A valine on a helix of our target is the natural place to begin, because it offers a small greasy foothold in a surface otherwise crowded with charges. The target is a RidA family protein from an unclassified Chloroflexota bacterium, and the binder is a nanobody of 122 residues.

Here is the target: MERTVVSPAGAPPLAHFSPGIRYGSFLFVAGQTAHEATTFEAQTRAVLDKLGTILRAGGSDYAHVLRCGVYLADIRNFQRMNEIHAVYFRDQPPARTTIECKLARADVLVEIDCVAAVP

And here is the starting nanobody: QVQLVESGGGLVQPGGSLRLSCAASGFTISDYHMGWYRQAPGKQRELVARFPPNGYINYADSVKGRFTISGDNAKNTVYLQMNSLKPEDTAVYYCNAIGVPTDPDEEIKDYWGQGTQVTVSS

Modelled complex:
């Protein structure tokens, strides 16, 4: 099997990491952030929307996500993250790890990555 | 007040087509995750199609290639075009809308329509 890079339309080919990697029936999606939004809720929504864009580019969708990694700047947002995350994964919840950590930027409140099946 | 009104159900022969409509009032469909679910007698309600605001559509595997969800923002209406209908598609079809909050004080909003019957029989 050969791995292939999956990118949203117009993404630069010289990025320091790939937006997604497809290998066989699996798609690995890089962690997404949305520091441009100001509230935790807005960043979480934007992050999950960005995941969807890459999933689509890789031939997958939210229903085929197998695992998410969730990285929170403040663990007190855990339940609020759960509520918003559940809207996207209502019917087929993935396996999930959620931790508190410092993110690569001070204004990033949440980062989410995922692994999905490609149907 | 928030309302979802389904229409377009009916009796159809196998191989036929129907177009369901879900007219929304009290909110703007482009801000919501819109979807269609169905429930056959004695079965659980199941996803048919979901249409999030980012435009990425998810279909149940059993309907891919036969059903198409779409939206008309000007009419605030979501459609389900159902082609190549099979007896297994017989169910009550429900429209669903879920609003994702962007503000700490907002609640998750989860609305359902009354349902419209689709019957596929010879």
């Amino acid at each position: 099997m050969e791995r292939t890079v999956v990118s949203p339309a117009g993404a630069p080919p010289l990025a320091h990491f790939s937006p997604g990697i497809r290998y066989g029936s699996f798609l690995f999606v890089a962690g997404q952030t949305a520091h441009e939004a100001t509230t935790f809720e807005a960043q979480t929504r934007a992050v999950l929307d960005k995941l969807g864009t890459i999933l689509r580019a890789g031939g997958s969708d939210y229903a085929h996500v197998l695992r998410c990694g969730v990285y929170l700047a403040d663990i007190r947002n855990f339940q609020r993250m759960n509520e918003i995350h559940a809207v996207y994964f209502r019917d087929q919840p993935p396996a999930r790890t959620t931790i508190e950590c410092k993110l690569a930027r001070a204004d990033v409140l949440v980062e989410i990555d995922c692994v999905a099946a490609v149907p | 007040q928030v309302q979802l009104v389904e229409s377009g159900g009916g009796l159809v022969q196998p191989g036929g087509s129907l177009r369901l409509s879900c007219a929304a009032s009290g909110f703007t469909i482009s801000d919501y995750h819109m979807g269609w679910y169905r429930q056959a007698p004695g079965k659980q309600r199941e996803l048919v199609a979901r249409f999030p605001p980012n435009g990425y559509i998810n279909y149940a595997d059993s309907v891919k290639g036969r059903f198409t969800i779409s939206g008309d923002n000007a009419k605030n209406t979501v459609y389900l075009q159902m082609n190549s209908l099979k007896p297994e598609d017989t169910a009550v079809y429900y429209c669903n809308a879920i609003g994702v909050p962007t503000d700490p004080d907002e609640e998750i909003k989860d609305y359902w329509g009354q349902g419209t019957q689709v019957t596929v029989s010879s």

Every structure and every effect on binding you will hear about is computed, not measured. Numbering runs sequentially along each chain, with no antibody scheme.

That valine is the target's Val87, and the nanobody's CDR1, CDR2 and CDR3 all meet there. We compare each mutant with the reference, meaning the best design so far.

Ile108Thr, placed in the starting design, shifts predicted binding unfavorably. In CDR3, Ile108 rests against the target's Glu83 and Val87, and the mutant cannot be placed with confidence. Threonine is shorter and more polar, so it probably covers that valine less well.

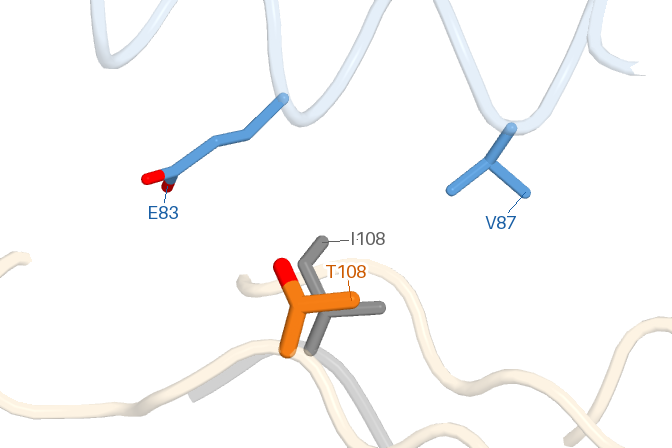
Ile108Thr beside the target's Glu83 and Val87, with the old side chain gray, the new one orange and target residues blue. Dashes in these pictures mark polar contacts in a single prediction; the text counts only contacts that most of the models share.

Introducing Pro104Ser into the binder lowers its predicted affinity. This CDR3 proline lies against the target's Glu41, while its backbone hydrogen-bonds to Arg80. No reliable pose emerges with serine, which could make the same backbone bond but may leave the loop too flexible.

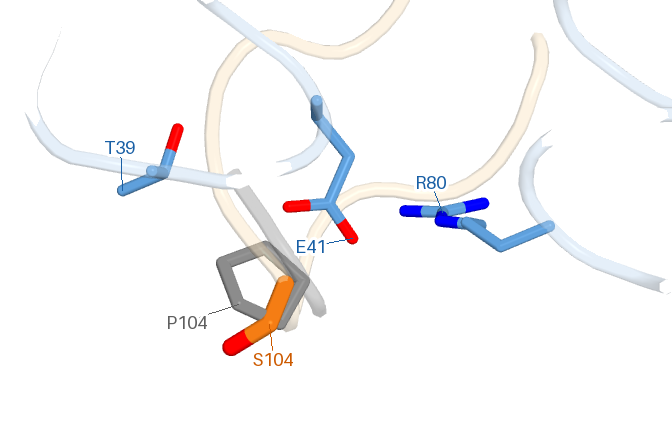
Pro104Ser with the target's Thr39, Glu41 and Arg80.

When introduced into CDR2, Asn54Tyr impairs modelled binding. The asparagine hydrogen-bonds to the target's Tyr62 and to the backbone of Asp49. The mutant's placement is uncertain, but a bulky ring seems a poor substitute for a compact amide here.

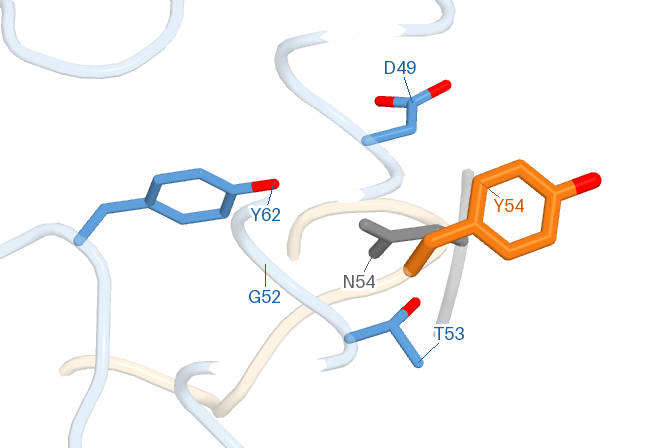
Asn54Tyr near the target's Asp49 and Tyr62.

With Tyr56Phe, the predicted interaction is essentially undisturbed. Either ring at this CDR2 position lies against the target's Arg56, so the hydroxyl appears to add little at this stage. We keep the tyrosine.

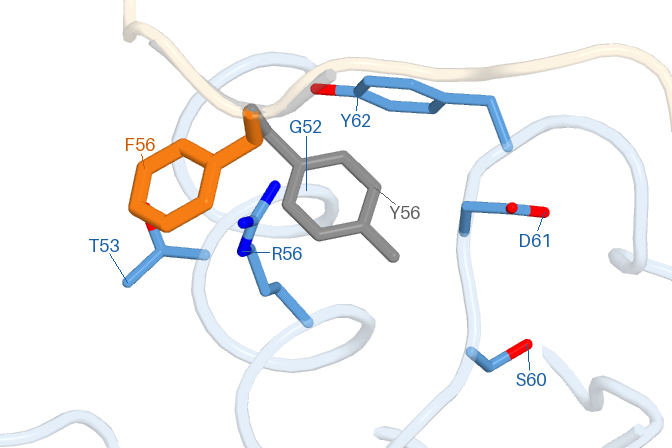
Tyr56Phe with the target's Arg56, Asp61 and Tyr62.

Arg50Thr shifts computed binding unfavorably. From CDR2, the arginine forms a salt bridge with the target's Asp91 and a hydrogen bond to the backbone of Val87. Threonine has neither the charge nor the reach, which may be why it yields no convincing complex.

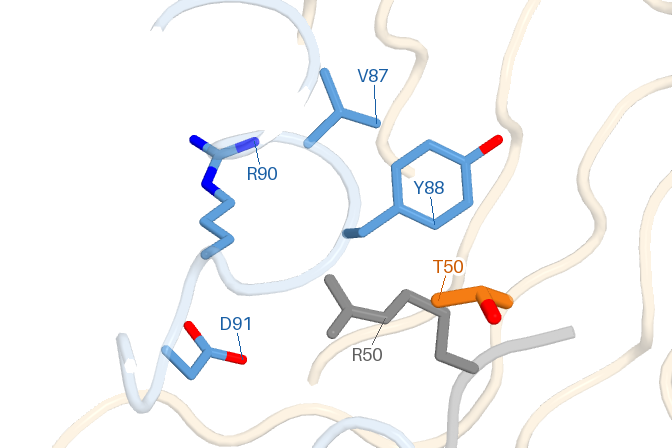
Arg50Thr facing the target's Val87, Tyr88, Arg90 and Asp91.

Introducing Ile98Val raises predicted affinity, and this mutant becomes the reference. Both side chains touch the target's Val87, but the rest of CDR3 adjusts. The binder's Val100 gains a backbone hydrogen bond to the target's Arg45, and Pro104 meets the target's Thr39, while Pro101 eases away from the target's Arg80 and Ile84. Perhaps removing one carbon lets the loop settle better.

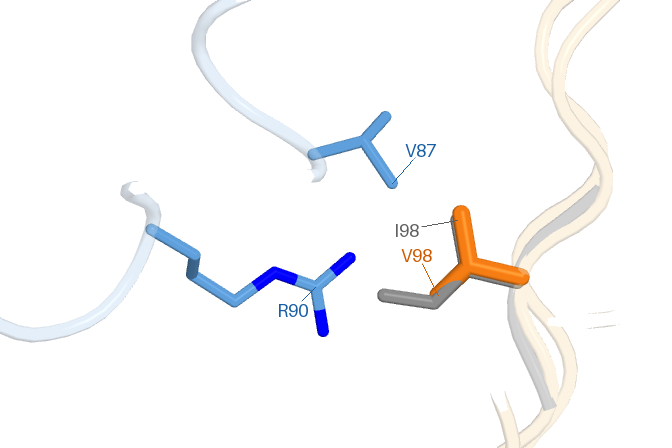
Ile98Val beside the target's Val87 and Arg90.

In this new reference, Thr102Val impairs predicted binding. The CDR3 threonine sits against the target's Ala42 and Arg45, with a backbone hydrogen bond to Thr39. Valine has nearly the same shape, yet gives no dependable pose. The hydroxyl may suit these polar surroundings, though the contacts show no specific job for it.

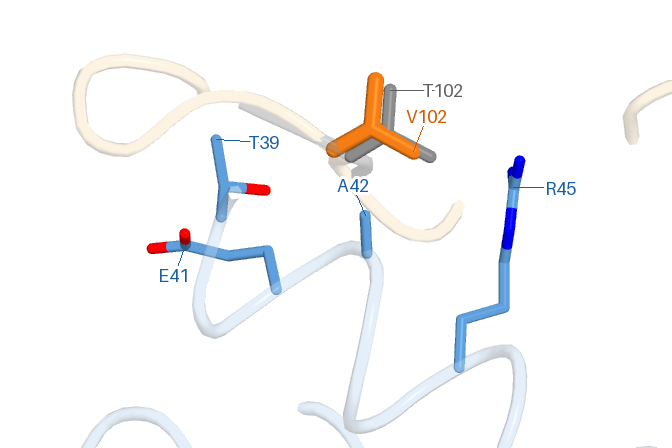
Thr102Val among the target's Thr39, Glu41, Ala42 and Arg45.

Due to His33Val, the modelled interaction is undermined. This CDR1 histidine leans on the target's Val87 and Tyr88, and with valine the binder's position becomes unclear. A short, branched side chain may simply fail to reach them.

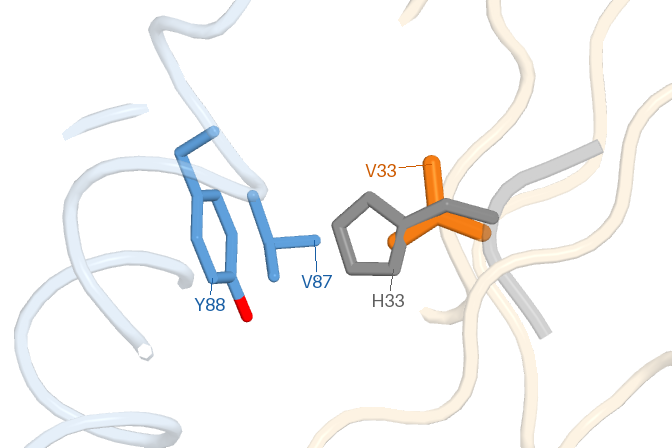
His33Val opposite the target's Val87 and Tyr88.

Pro101Lys shifts predicted binding sharply for the worse. Notice that this CDR3 proline only grazes the target's Glu41 and Arg80, so lost contacts hardly explain the result. Without a trustworthy mutant structure, we can only suspect that proline shapes the loop, or that lysine is unwelcome near Arg80.

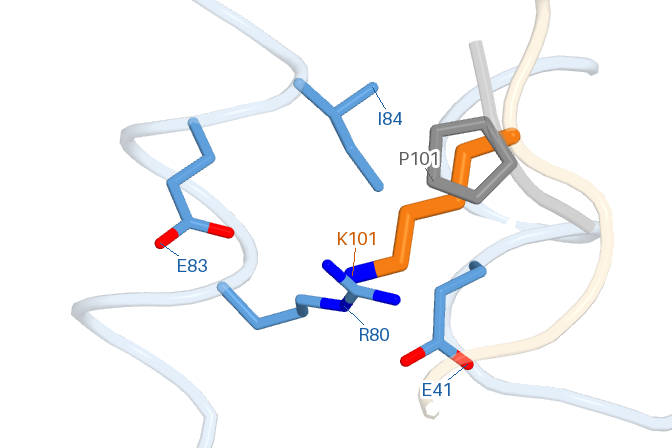
Pro101Lys laid onto the earlier design's pose, with the target's Glu41, Arg80, Glu83 and Ile84.

Introducing His33Met keeps predicted affinity about where it is. Methionine covers the target's Val87 and Tyr88 as histidine does, suggesting that this position needs no polar ring. Elsewhere, the binder's Asn54 picks up a hydrogen bond to the backbone of the target's Asp49, and Pro101 returns to the target's Arg80 and Ile84, without net benefit. The reference keeps histidine.

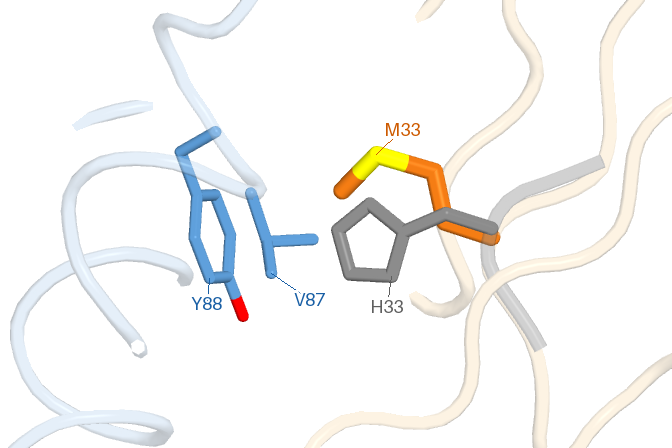
His33Met against the target's Val87 and Tyr88.

At the same position, His33Phe improves computed binding, and we carry it forward with Ile98Val. The target partners are still Val87 and Tyr88. A flat, wholly nonpolar ring plausibly fits them more snugly than polar histidine or flexible methionine.

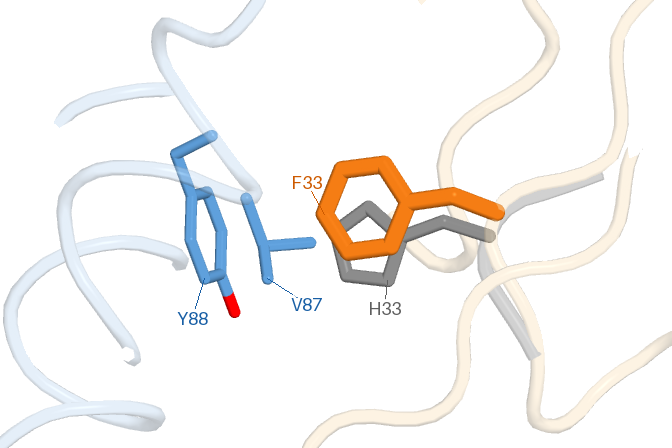
His33Phe with the target's Val87 and Tyr88.

Due to Phe33Ser, the predicted interaction is severely undermined. The ring that covers the target's Val87 and Tyr88 is gone, and no clear binding arrangement remains. Serine is both small and polar, so it probably leaves that patch unfilled.

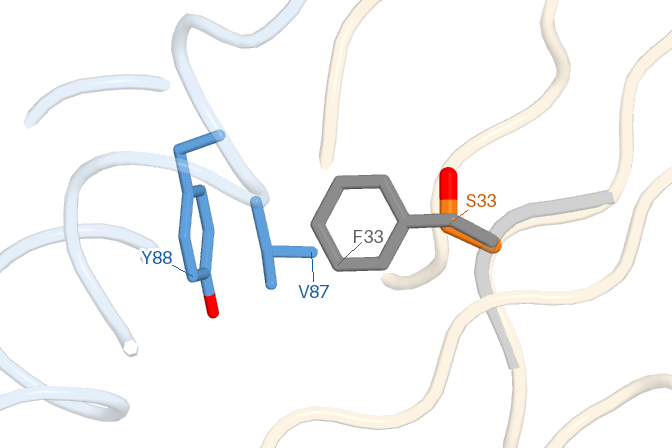
Phe33Ser laid onto the earlier design's pose, beside the target's Val87 and Tyr88.

Phe33Tyr, placed in the reference, also shifts modelled binding strongly in the unfavorable direction. The ring that meets the target's Val87 and Tyr88 is retained, yet the complex cannot be modelled reliably. Since polar histidine is tolerated, I suspect the trouble is the added hydroxyl at the ring's tip, which may lack room or a partner.

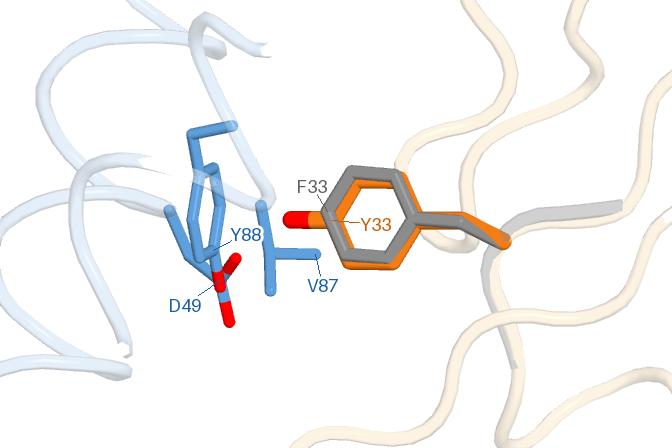
Phe33Tyr laid onto the earlier design's pose, near the target's Asp49, Val87 and Tyr88.

Introducing Asp110Arg greatly lowers predicted affinity. This aspartate, late in CDR3, forms a salt bridge with the target's Arg90. The mutant finds no credible pose, as we might expect if attraction turns into repulsion.

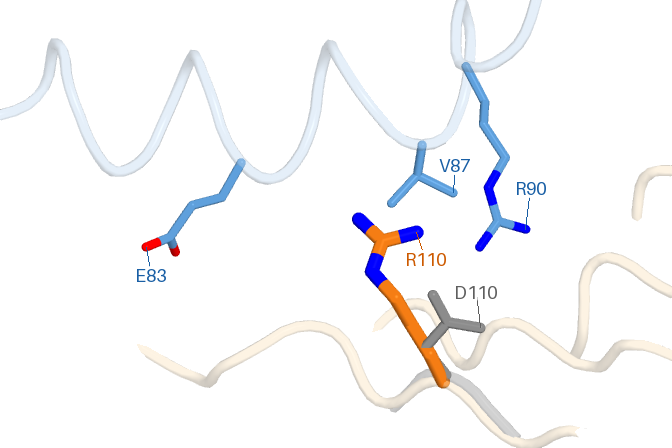
Asp110Arg laid onto the earlier design's pose, with the target's Glu83, Val87 and Arg90.

When introduced into CDR2, Pro52Tyr greatly improves predicted binding and joins the reference. Proline just brushes the target's Tyr62, whereas tyrosine packs against both Tyr62 and Tyr88 and hydrogen-bonds to the backbone of Tyr88. It appears to fill unused space, with a partner waiting for its hydroxyl.

The neighbors respond too. The binder's Asn54 gains packing and a hydrogen bond with the target's Asp49, and its Tyr56 now hydrogen-bonds to the target's Asp61. The binder's Ile108, meanwhile, loses touch with the target's Glu83.

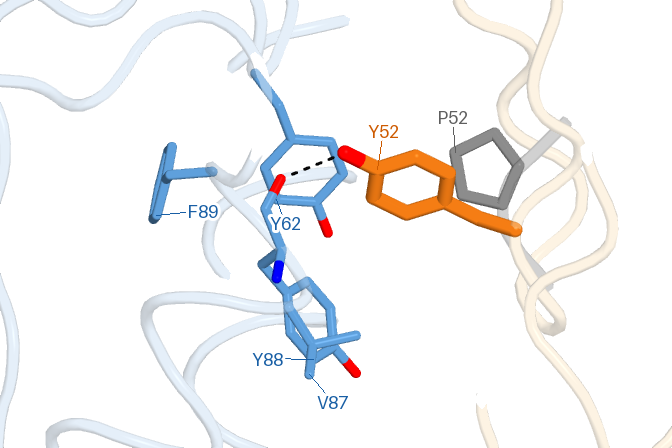
Pro52Tyr with the target's Tyr62, Val87, Tyr88 and Phe89.

Due to Tyr56Arg, the computed interaction is badly undermined. By now the binder's Tyr56 lies against the target's Arg56, Asp61 and Tyr62, besides making that hydrogen bond. Arginine might pair with Asp61, but no secure pose results. Given that phenylalanine is tolerated in the starting design, the likely costs are the missing ring and a positive charge beside the target's Arg56.

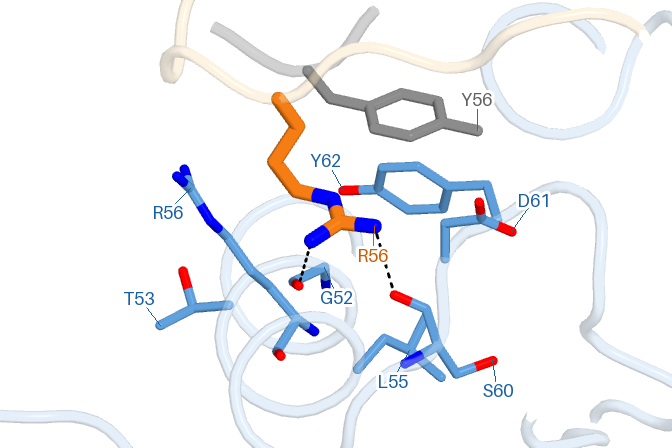
Tyr56Arg among the target's Arg56, Asp61 and Tyr62.

So our best design is His33Phe + Pro52Tyr + Ile98Val. It has a confidently modelled interface and is predicted to bind far better than the starting nanobody.

Here is its sequence: QVQLVESGGGLVQPGGSLRLSCAASGFTISDYFMGWYRQAPGKQRELVARFYPNGYINYADSVKGRFTISGDNAKNTVYLQMNSLKPEDTAVYYCNAVGVPTDPDEEIKDYWGQGTQVTVSS

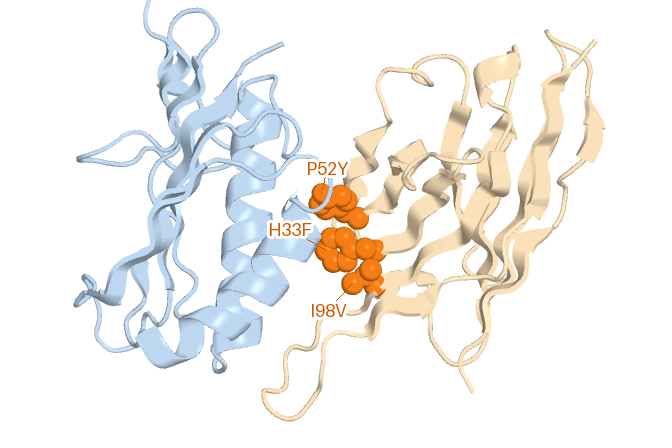
The final complex, with the target pale blue, the binder pale orange and the side chains that differ from the start as orange spheres.

What, then, does this target want? The predictions favor nonpolar cover over its Val87 and aromatic company for its Tyr62 and Tyr88. On the binder, that means phenylalanine at 33, the compact valine at 98, and at 52 a tyrosine that also hydrogen-bonds to the target's backbone. They favor keeping a ring at 56, against the target's Arg56, and isoleucine over threonine at 108.

Around that center, the predictions favor well-placed polar groups: the binder's Asn54 for the target's Asp49 and Tyr62, and its Asp110 for the target's Arg90. The binder's Arg50 is preferred to threonine, although in the final model it keeps its bond to the Val87 backbone without the Asp91 salt bridge, and sits close to the like-charged Arg90. CDR3 grips the target's Thr39, Arg45 and Arg80 largely through its backbone, and fares better with Pro101, Thr102 and Pro104 left alone.

The things to avoid, by these predictions, are a small side chain or a tyrosine at 33, a bulky ring at 54, the loss of those CDR3 prolines, and new positive charges facing the target's arginines.